Side-chain replacements in a minibinder against ribosome-binding factor A

The target is ribosome-binding factor A from the Parcubacteria group.

Target sequence: MATLRRIERINQLVREEVTKIIDRELEFPDGTLVTITRVAASLDALHANVYFSALGMTAEDALAELEKNIYHIQQMVNRRLRMRPVPKIRFAPDVEEENRERVERSLAAAKREDEGKL

Starting binder sequence: DEEKEKLKRTLNKKLRMNRLELKAKKQVVKEFIAAGAKSEKDKKSIASLEDWIEIVSQDIGRLEEQLAELS

Modelled complex:
Amino acid sequence: MATLRRIERINQLVREEVTKIIDRELEFPDGTLVTITRVAASLDALHANVYFSALGMTAEDALAELEKNIYHIQQMVNRRLRMRPVPKIRFAPDVEEENRERVERSLAAAKREDEGKL
Amino acid sequence: DEEKEKLKRTLNKKLRMNRLELKAKKQVVKEFIAAGAKSEKDKKSIASLEDWIEIVSQDIGRLEEQLAELS
Repeated sequence: MATLRRIERINQLVREEVTKIIDRELEFPDGTLVTITRVAASLDALHANVYFSALGMTAEDALAELEKNIYHIQQMVNRRLRMRPVPKIRFAPDVEEENRERVERSLAAAKREDEGKL
Repeated sequence: DEEKEKLKRTLNKKLRMNRLELKAKKQVVKEFIAAGAKSEKDKKSIASLEDWIEIVSQDIGRLEEQLAELS
């Protein structure tokens, strides 16, 4: 129980900090969005899978951009997290996005509406 | 000073995209509800979308906090 609660706190903390780092350090193409959706740290906290979803771009292109920056992101994670050990992160697409096409259509409509205010 | 203003512009762009995503996902939930949402698959889709809506709402809040710190 205590170990599971600790891992849940690690997952939450890693998601929060990685999201902040990405927001401040990476730029994705206009009209796209990459969201960190969940984190799964190992029980020994040595590794963490960081799951993401991408809108307006393919998961493959988003993953490539995240991996291009992985050492920089990891360095900042190491400095921001006060826990020991600090997990080594790895990015992976969140494959549970079954509603992607509906969301993409709704997003396109919202973008047109936002641009139409010109 | 230039670095600070560039960061503000970047964070504002991300905030705008997060708000558009929030609107888009909420619209899809409305569509499921309007269609009746009777199957277990539909109910799972709504629950999944609502989980994602919560995540995006948290990210909006954090972006707003970061922008406030830079003002």

Nothing here is measured in a lab: every structure and every outcome is a computed prediction.

The first design makes two replacements in the binder's first helix, L20I and F32Y. Leu20 rests against the target's Ala110, Lys111 and Asp114, and Phe32 against its Asn99 and Arg102. Binding is predicted to be looser than for the starting binder, which remains the current lead. No reliable bound arrangement emerges, so neither replacement can be singled out.

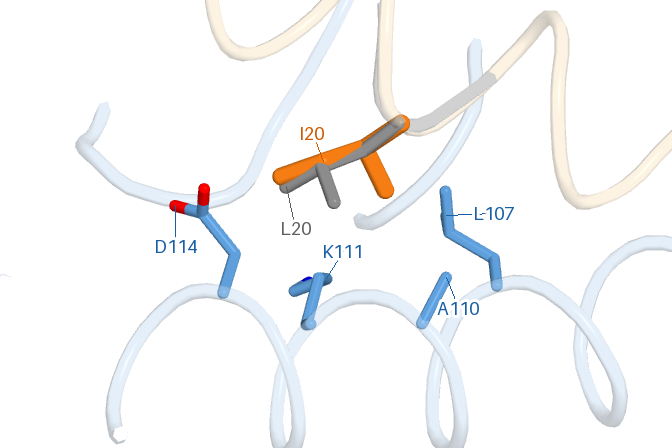
L20I near the target's Leu107, Ala110, Lys111 and Asp114, with the old side chain gray, the new one orange and target residues blue. In every panel, a dashed line is a polar contact in that particular model; a bond that most other predictions lack is treated as absent in the text.

Next come A24E and F32M. Ala24 lies against the target's Ser106 and Leu107, its backbone hydrogen-bonded to Ser106, while Phe32 covers Asn99 and Arg102. In the model, this pair impairs binding, and the placement becomes uncertain. Glutamate may be too large for so close an approach to the target's helix, though losing the aromatic ring could also matter.

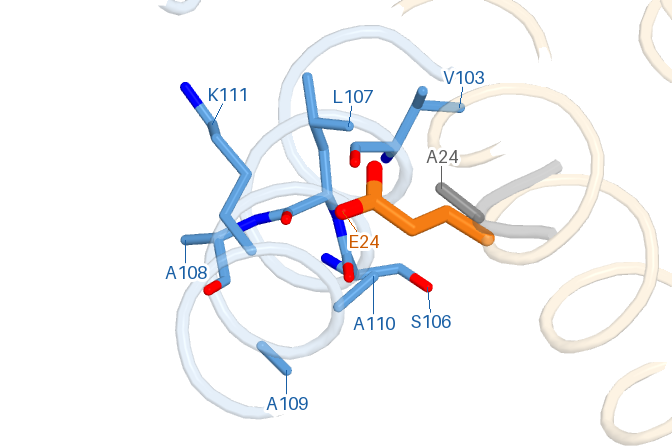
A24E laid onto the earlier design's pose, near the target's Ser106, Leu107 and Ala110.

K13E, K14R and K23F change three first-helix lysines. Lys13 and Lys23 form salt bridges with the target's Asp30 and Glu113, while Lys14 touches its Asp23 and hydrogen-bonds to the backbone of Ile22, Asp23 and Leu26. This design is a weaker predicted binder than the current lead, with no dependable pose. Removing two positive charges beside acidic partners, and making one of them negative, is a plausible cause.

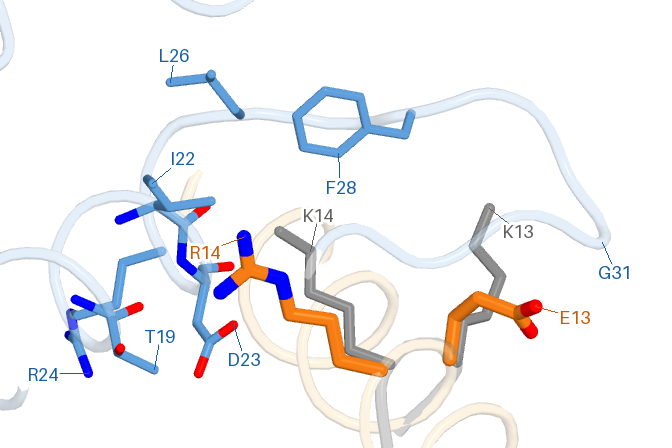
K14R and K13E laid onto the earlier design's pose, near the target's Ile22, Asp23, Leu26 and Phe28.

In the second helix, L49Q is paired with R62K. Leu49 touches the target's Asn99; Arg62 lies along its Glu16 and Lys20, bridging to Glu16 but sitting near the like-charged Arg15. The computed result is looser binding, without a trustworthy complex. Lysine keeps the charge, so arginine's reach or leucine's nonpolar surface may be what is missed.

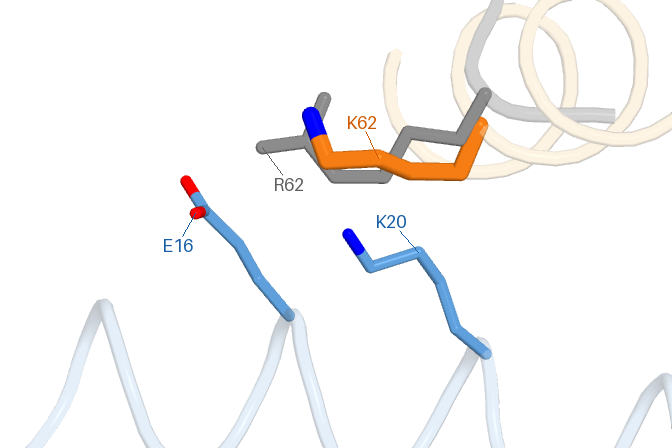
R62K beside the target's Glu16 and Lys20.

K14L and A24G alter the lysine that bonds to the target's backbone around Asp23 and the alanine facing its Ser106 and Leu107. The modeled effect is to impair binding, and the binder finds no clear position. Leucine's side chain cannot donate hydrogen bonds, and glycine gives up a methyl group and tends to destabilize helices; either could contribute.

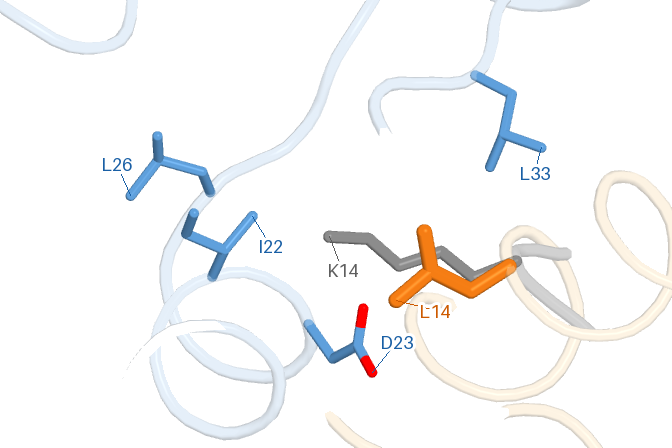
K14L laid onto the earlier design's pose, near the target's Ile22, Asp23, Leu26 and Leu33.

The next design carries T10R and V56I. Thr10, in the first helix, touches and hydrogen-bonds to the target's Glu27; Val56, in the second, has no consistent target contact. This is a stronger predicted binder and becomes the current lead, with both replacements kept. Arg10 forms a salt bridge with Glu27, lies against Arg24 and bonds to its backbone. Elsewhere, the binder's Lys13 gains a bridge to Glu27 and Ser45 a hydrogen bond to Asn99, while Lys14 loses two backbone bonds. Ile56 still stays off the target, so the long, positive arginine is the likelier contributor, though it is not tested alone.

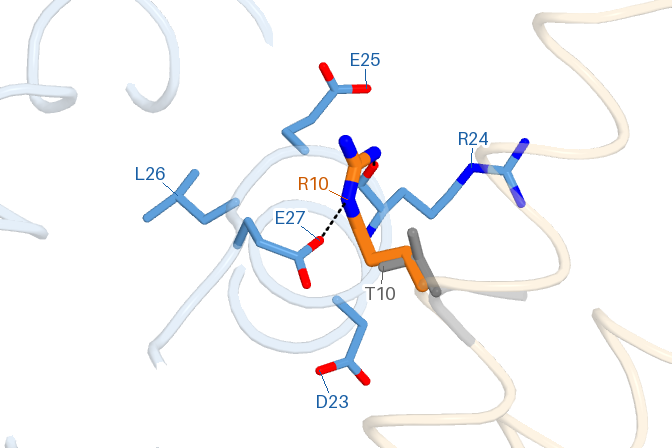
T10R beside the target's Asp23, Arg24, Leu26 and Glu27.

K13R and L20N replace the lysine now bridging the target's Glu27 and Asp30 and the leucine against its Ala110, Lys111 and Asp114. Binding is expected to be much looser than for the current lead, and no convincing complex forms. Since arginine preserves the charge, suspicion falls more on putting polar asparagine at a packing position.

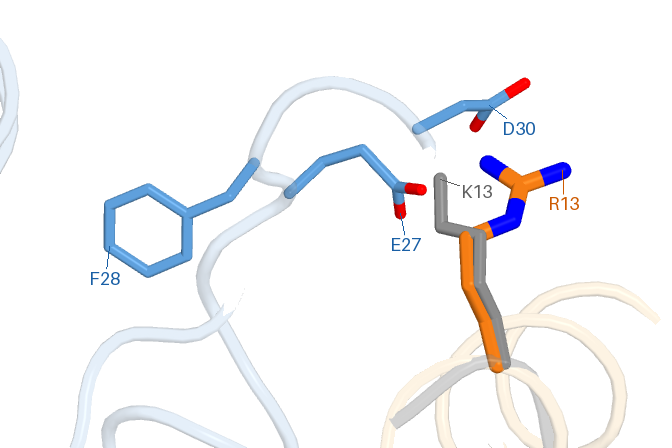
K13R laid onto the earlier design's pose, near the target's Glu27, Phe28 and Asp30.

N18W, E21M and S45N are tried together. Asn18 touches the target's strand residue Leu33, Glu21 touches its Leu33 and Leu55 and hydrogen-bonds to Thr35, and Ser45 bonds to Asn99. The model suggests impaired binding. Trp18 reaches Leu33 and Thr35, and Met21 keeps both leucine contacts, but the hydrogen bonds from positions 21 and 45 disappear, as does Lys13's bridge to Glu27. The added bulk may fit poorly against the strands, although the contacts do not settle this.

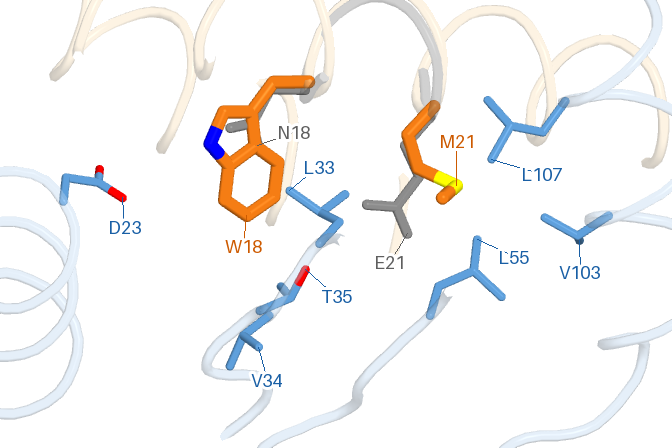
E21M and N18W near the target's Leu33, Thr35 and Leu55.

L11A, R16Q and I55Y involve both helices. Leu11 touches the target's Asp23, Arg16 forms a salt bridge with its Asp114, and Ile55 sits on its Thr37. The design is a far weaker predicted binder, with no settled placement. Lost packing, a lost charge pair and a bulky ring against a strand are all possible causes.

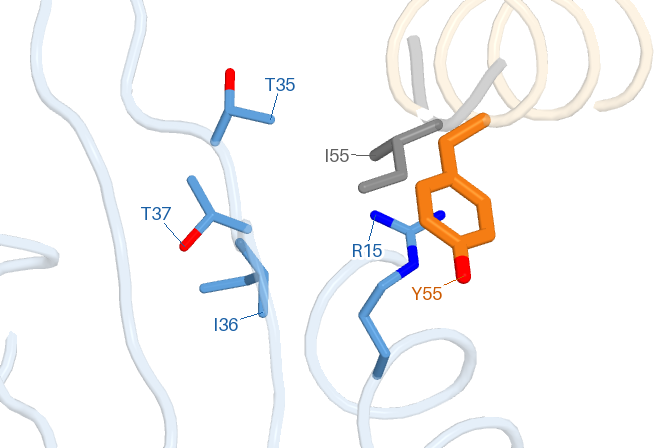
I55Y near the target's Arg15, Thr35, Ile36 and Thr37.

A24F and L49F introduce two aromatic rings. Ala24 nestles against the target's Ser106 and Leu107, whereas Leu49 now only grazes its Asn99 and Val103. Predicted binding is much looser, and the pose is unreliable. A ring at position 24 probably has no room between the two helices.

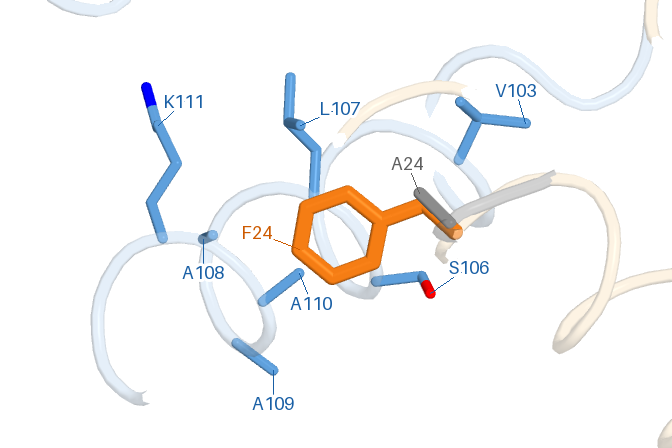
A24F laid onto the earlier design's pose, near the target's Val103, Ser106, Leu107 and Ala110.

With K14V and A24L, the affected contacts are Lys14's with the target's Asp23 and Leu26 backbone, and Ala24's with its Ser106 and Leu107. The pair appears in the model to impair binding severely, leaving no credible arrangement. Designs with glycine, glutamate, phenylalanine or leucine at 24 all fall behind, suggesting that alanine's size suits the spot, though each carries another replacement.

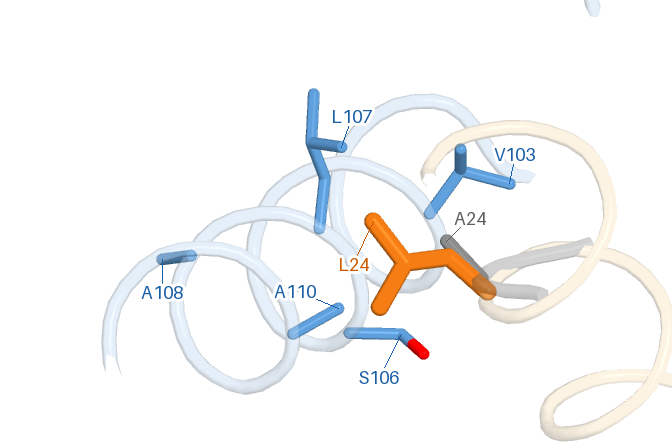
A24L laid onto the earlier design's pose, near the target's Val103, Ser106, Leu107 and Ala110.

L7V, I55V and L63F exchange one hydrophobic side chain for another at three sites. Leu7 touches the target's Arg24, Ile55 its Thr37 and Leu63 its Asp23. This is a much weaker predicted binder than the current lead, and its position is uncertain. Shape may matter as much as hydrophobicity: the valines have less reach, and phenylalanine needs more space.

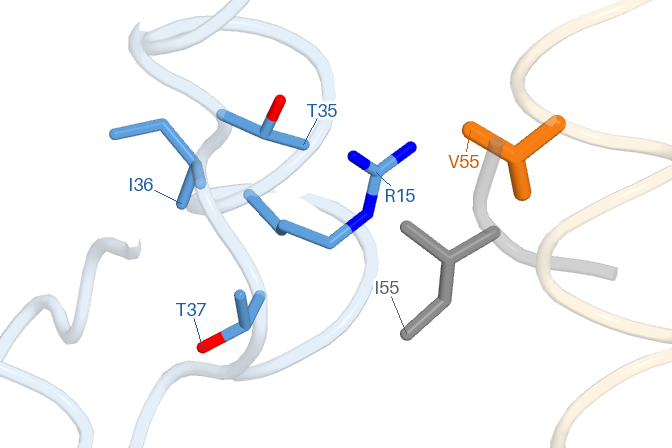
I55V near the target's Arg15, Thr35, Ile36 and Thr37.

Another design combines K14Q, E31K and L63V. Lys14 and Leu63 both touch the target's Asp23, Lys14 also bonds to the Leu26 backbone, and Glu31 just brushes the target's Arg102. Binding is computed to be far looser, with no dependable complex. Glutamine lacks lysine's charge, valine shortens a contact, and Lys31 could repel Arg102. Even arginine at 14 appears in a losing design, so lysine's shape may count too.

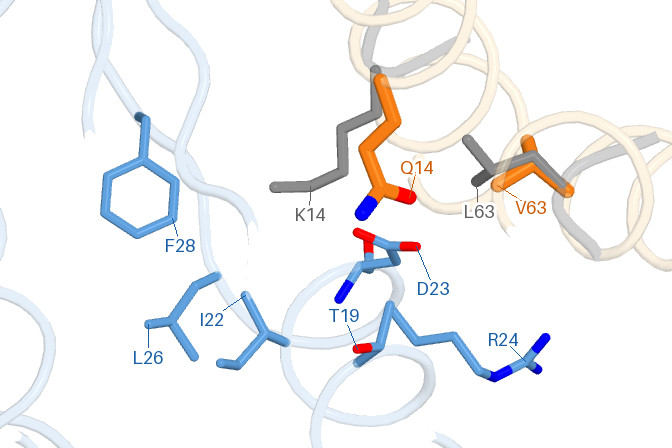
K14Q and L63V laid onto the earlier design's pose, near the target's Ile22, Asp23, Arg24 and Leu26.

E21V and S45A replace two hydrogen-bonding side chains. Glu21 lies on the target's Leu33 and Leu55 and bonds to its Thr35, while Ser45 bonds to its Asn99. The modeled effect is greatly enhanced binding, and this design becomes the current lead. Val21 touches Leu33, Leu55 and also Leu107; Ala45 only skims Glu98 and Asn99. The gain comes despite losing both hydrogen bonds and Lys13's salt bridges. A compact nonpolar side chain probably suits this leucine cluster better than a charged glutamate or the longer methionine, although Ala45 may share the credit.

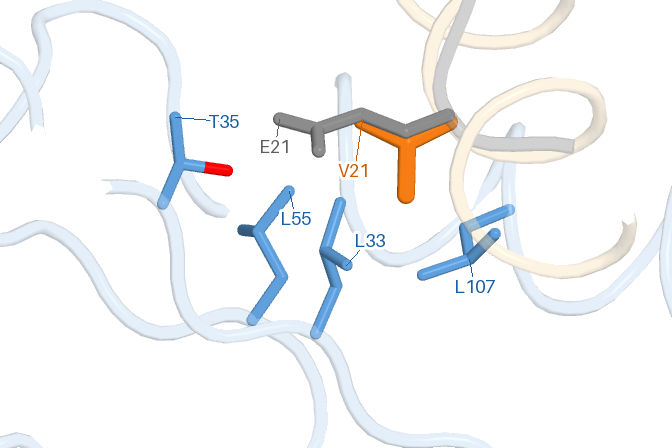
E21V among the target's Leu33, Thr35, Leu55 and Leu107.

M17I, L20I and W52M follow. Met17 spans the target's Gly31, Thr32, Leu33, Leu107 and Lys111; Leu20 touches its Ala110 and Asp114; and Trp52 covers its Thr37 and Ser53. The design is a stronger predicted binder, so all three replacements pass into the current lead. Ile17 touches just Gly31 and Leu33, Ile20 adds Lys111, and Met52 lies on Thr35 and Thr37. The binder's Val21 and Lys25 lose touch with Leu107 and Val103, so the contacts do not readily explain the gain. Isoleucine at 20 is evidently tolerated here, which casts suspicion on F32Y in the first design.

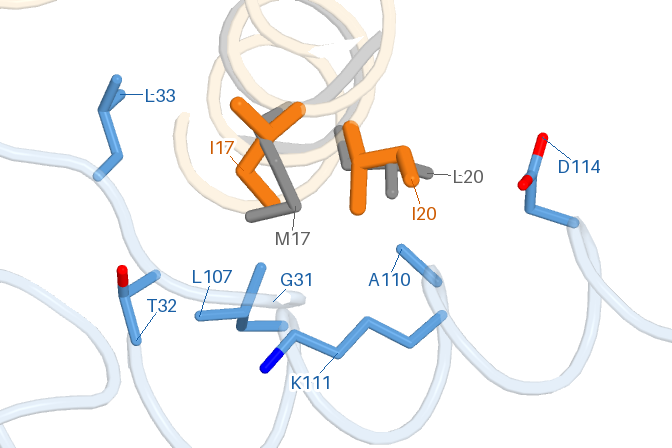
M17I and L20I near the target's Gly31, Leu33, Ala110, Lys111 and Asp114.

L7Y and K23H change the leucine touching the target's Arg24 and the lysine bridging to its Glu113. Binding is predicted to be looser than for the current lead. Tyr7 still touches Arg24, but His23 holds no lasting contact. Nearby, Ile20 loses Ala110 and Asp114, and Ala24 loses its bond to Ser106. The salt bridge may help hold this stretch against the target's helix, a job that shorter, mostly neutral histidine would do poorly.

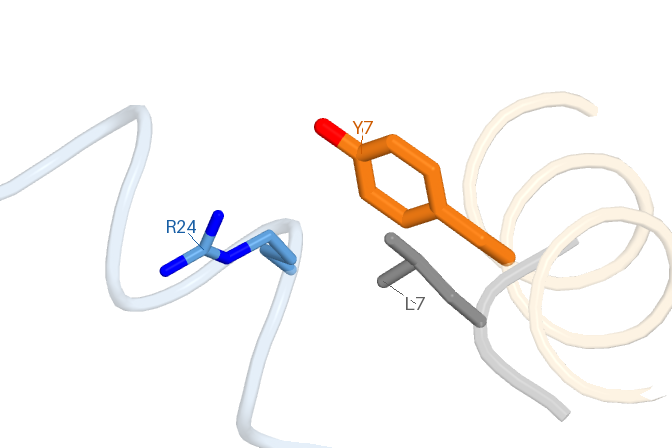
L7Y beside the target's Arg24.

V21F and I55S alter two residues facing the target's strands: Val21 on Leu33 and Leu55, and Ile55 on Thr37. In the model, binding is heavily impaired and no clear pose remains. Phenylalanine may overfill the space that valine fits, while serine removes most of isoleucine's packing surface.

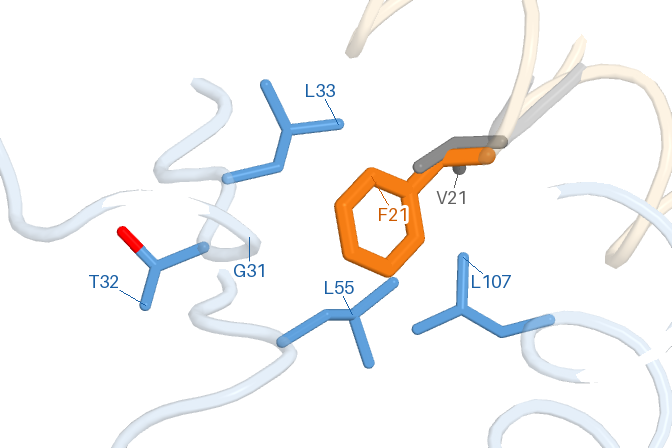
V21F near the target's Leu33, Leu55 and Leu107.

R10I and L11N change neighbors in the first helix. Arg10 engages the target's Arg24 and Glu27, and Leu11 touches its Asp23 and Arg24. This design is a weaker predicted binder. Ile10 makes only glancing contact with Asp23 and Arg24, and Asn11 has no stable partner. The binder's Leu63 and Gln66 also lose their contacts with those residues, suggesting that both helices loosen at this site.

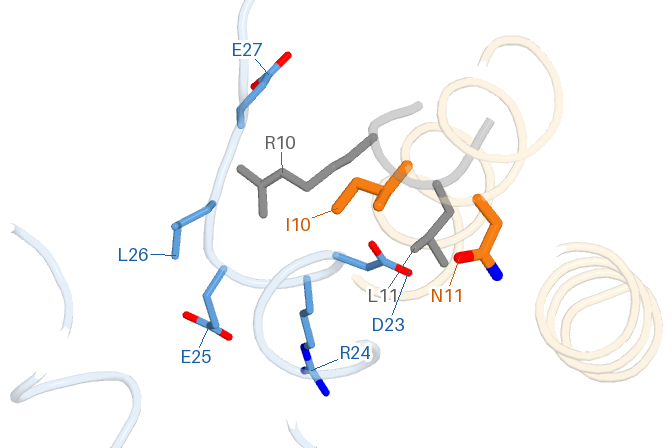
R10I and L11N near the target's Asp23, Arg24 and Glu27.

N18K and Q66M replace the asparagine touching the target's Leu33 and the second-helix glutamine hydrogen-bonded to its Arg24. Predicted binding is about level with the current lead, which stays in place. Lys18 keeps Leu33 and adds a salt bridge to Asp23, and Met66 lies along Lys20 and Arg24. These gains may be offset by the lost hydrogen bond and by Arg10 and Leu63 losing their packing against Arg24 and Asp23.

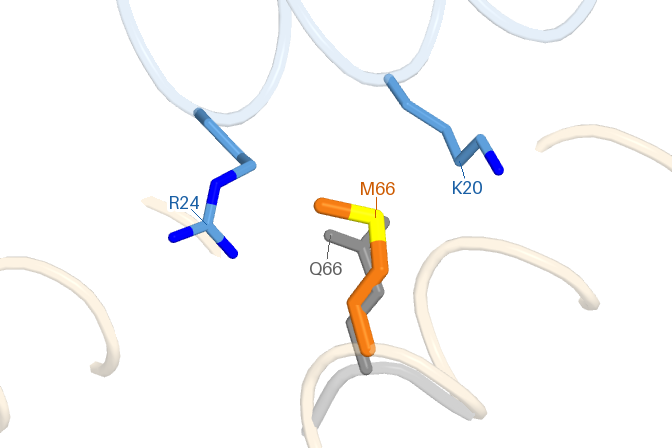
Q66M beside the target's Lys20 and Arg24.

The best design overall carries T10R, M17I, L20I, E21V, S45A, W52M and V56I. It has a confidently modeled interface and is predicted to bind far better than the starting binder.

Best binder sequence: DEEKEKLKRRLNKKLRINRIVLKAKKQVVKEFIAAGAKSEKDKKAIASLEDMIEIISQDIGRLEEQLAELS

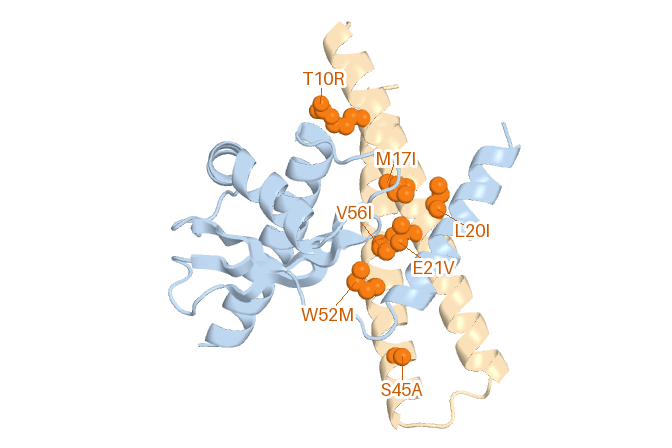
The whole final complex, with the target pale blue, the binder pale orange and side chains that differ from the start as orange spheres.

For this target, the predictions favor a compact nonpolar center on the binder's first helix: Ile17 and Val21 against the target's Leu33, with Val21 also reaching Leu55; leucine or isoleucine at 20 against Ala110; and alanine at 24 against Ser106 and Leu107. Around that center, they favor positive side chains, with Arg10, Lys13, Arg16 and Lys23 meeting the target's Glu27, Asp30, Asp114 and Glu113, and Lys14 bonding to its backbone. The binder's Leu11 and Leu63 cover the target's Asp23, Phe32 covers its Asn99 and Arg102, and Met52 and Ile55 lie on its Thr37.

The predictions disfavor bulky side chains at binder positions 21 and 24, polar ones at 11, 20 and 55, and the removal of positive charge at 10, 14 or 23. Because every design changes several residues at once, these preferences are inferences from combinations.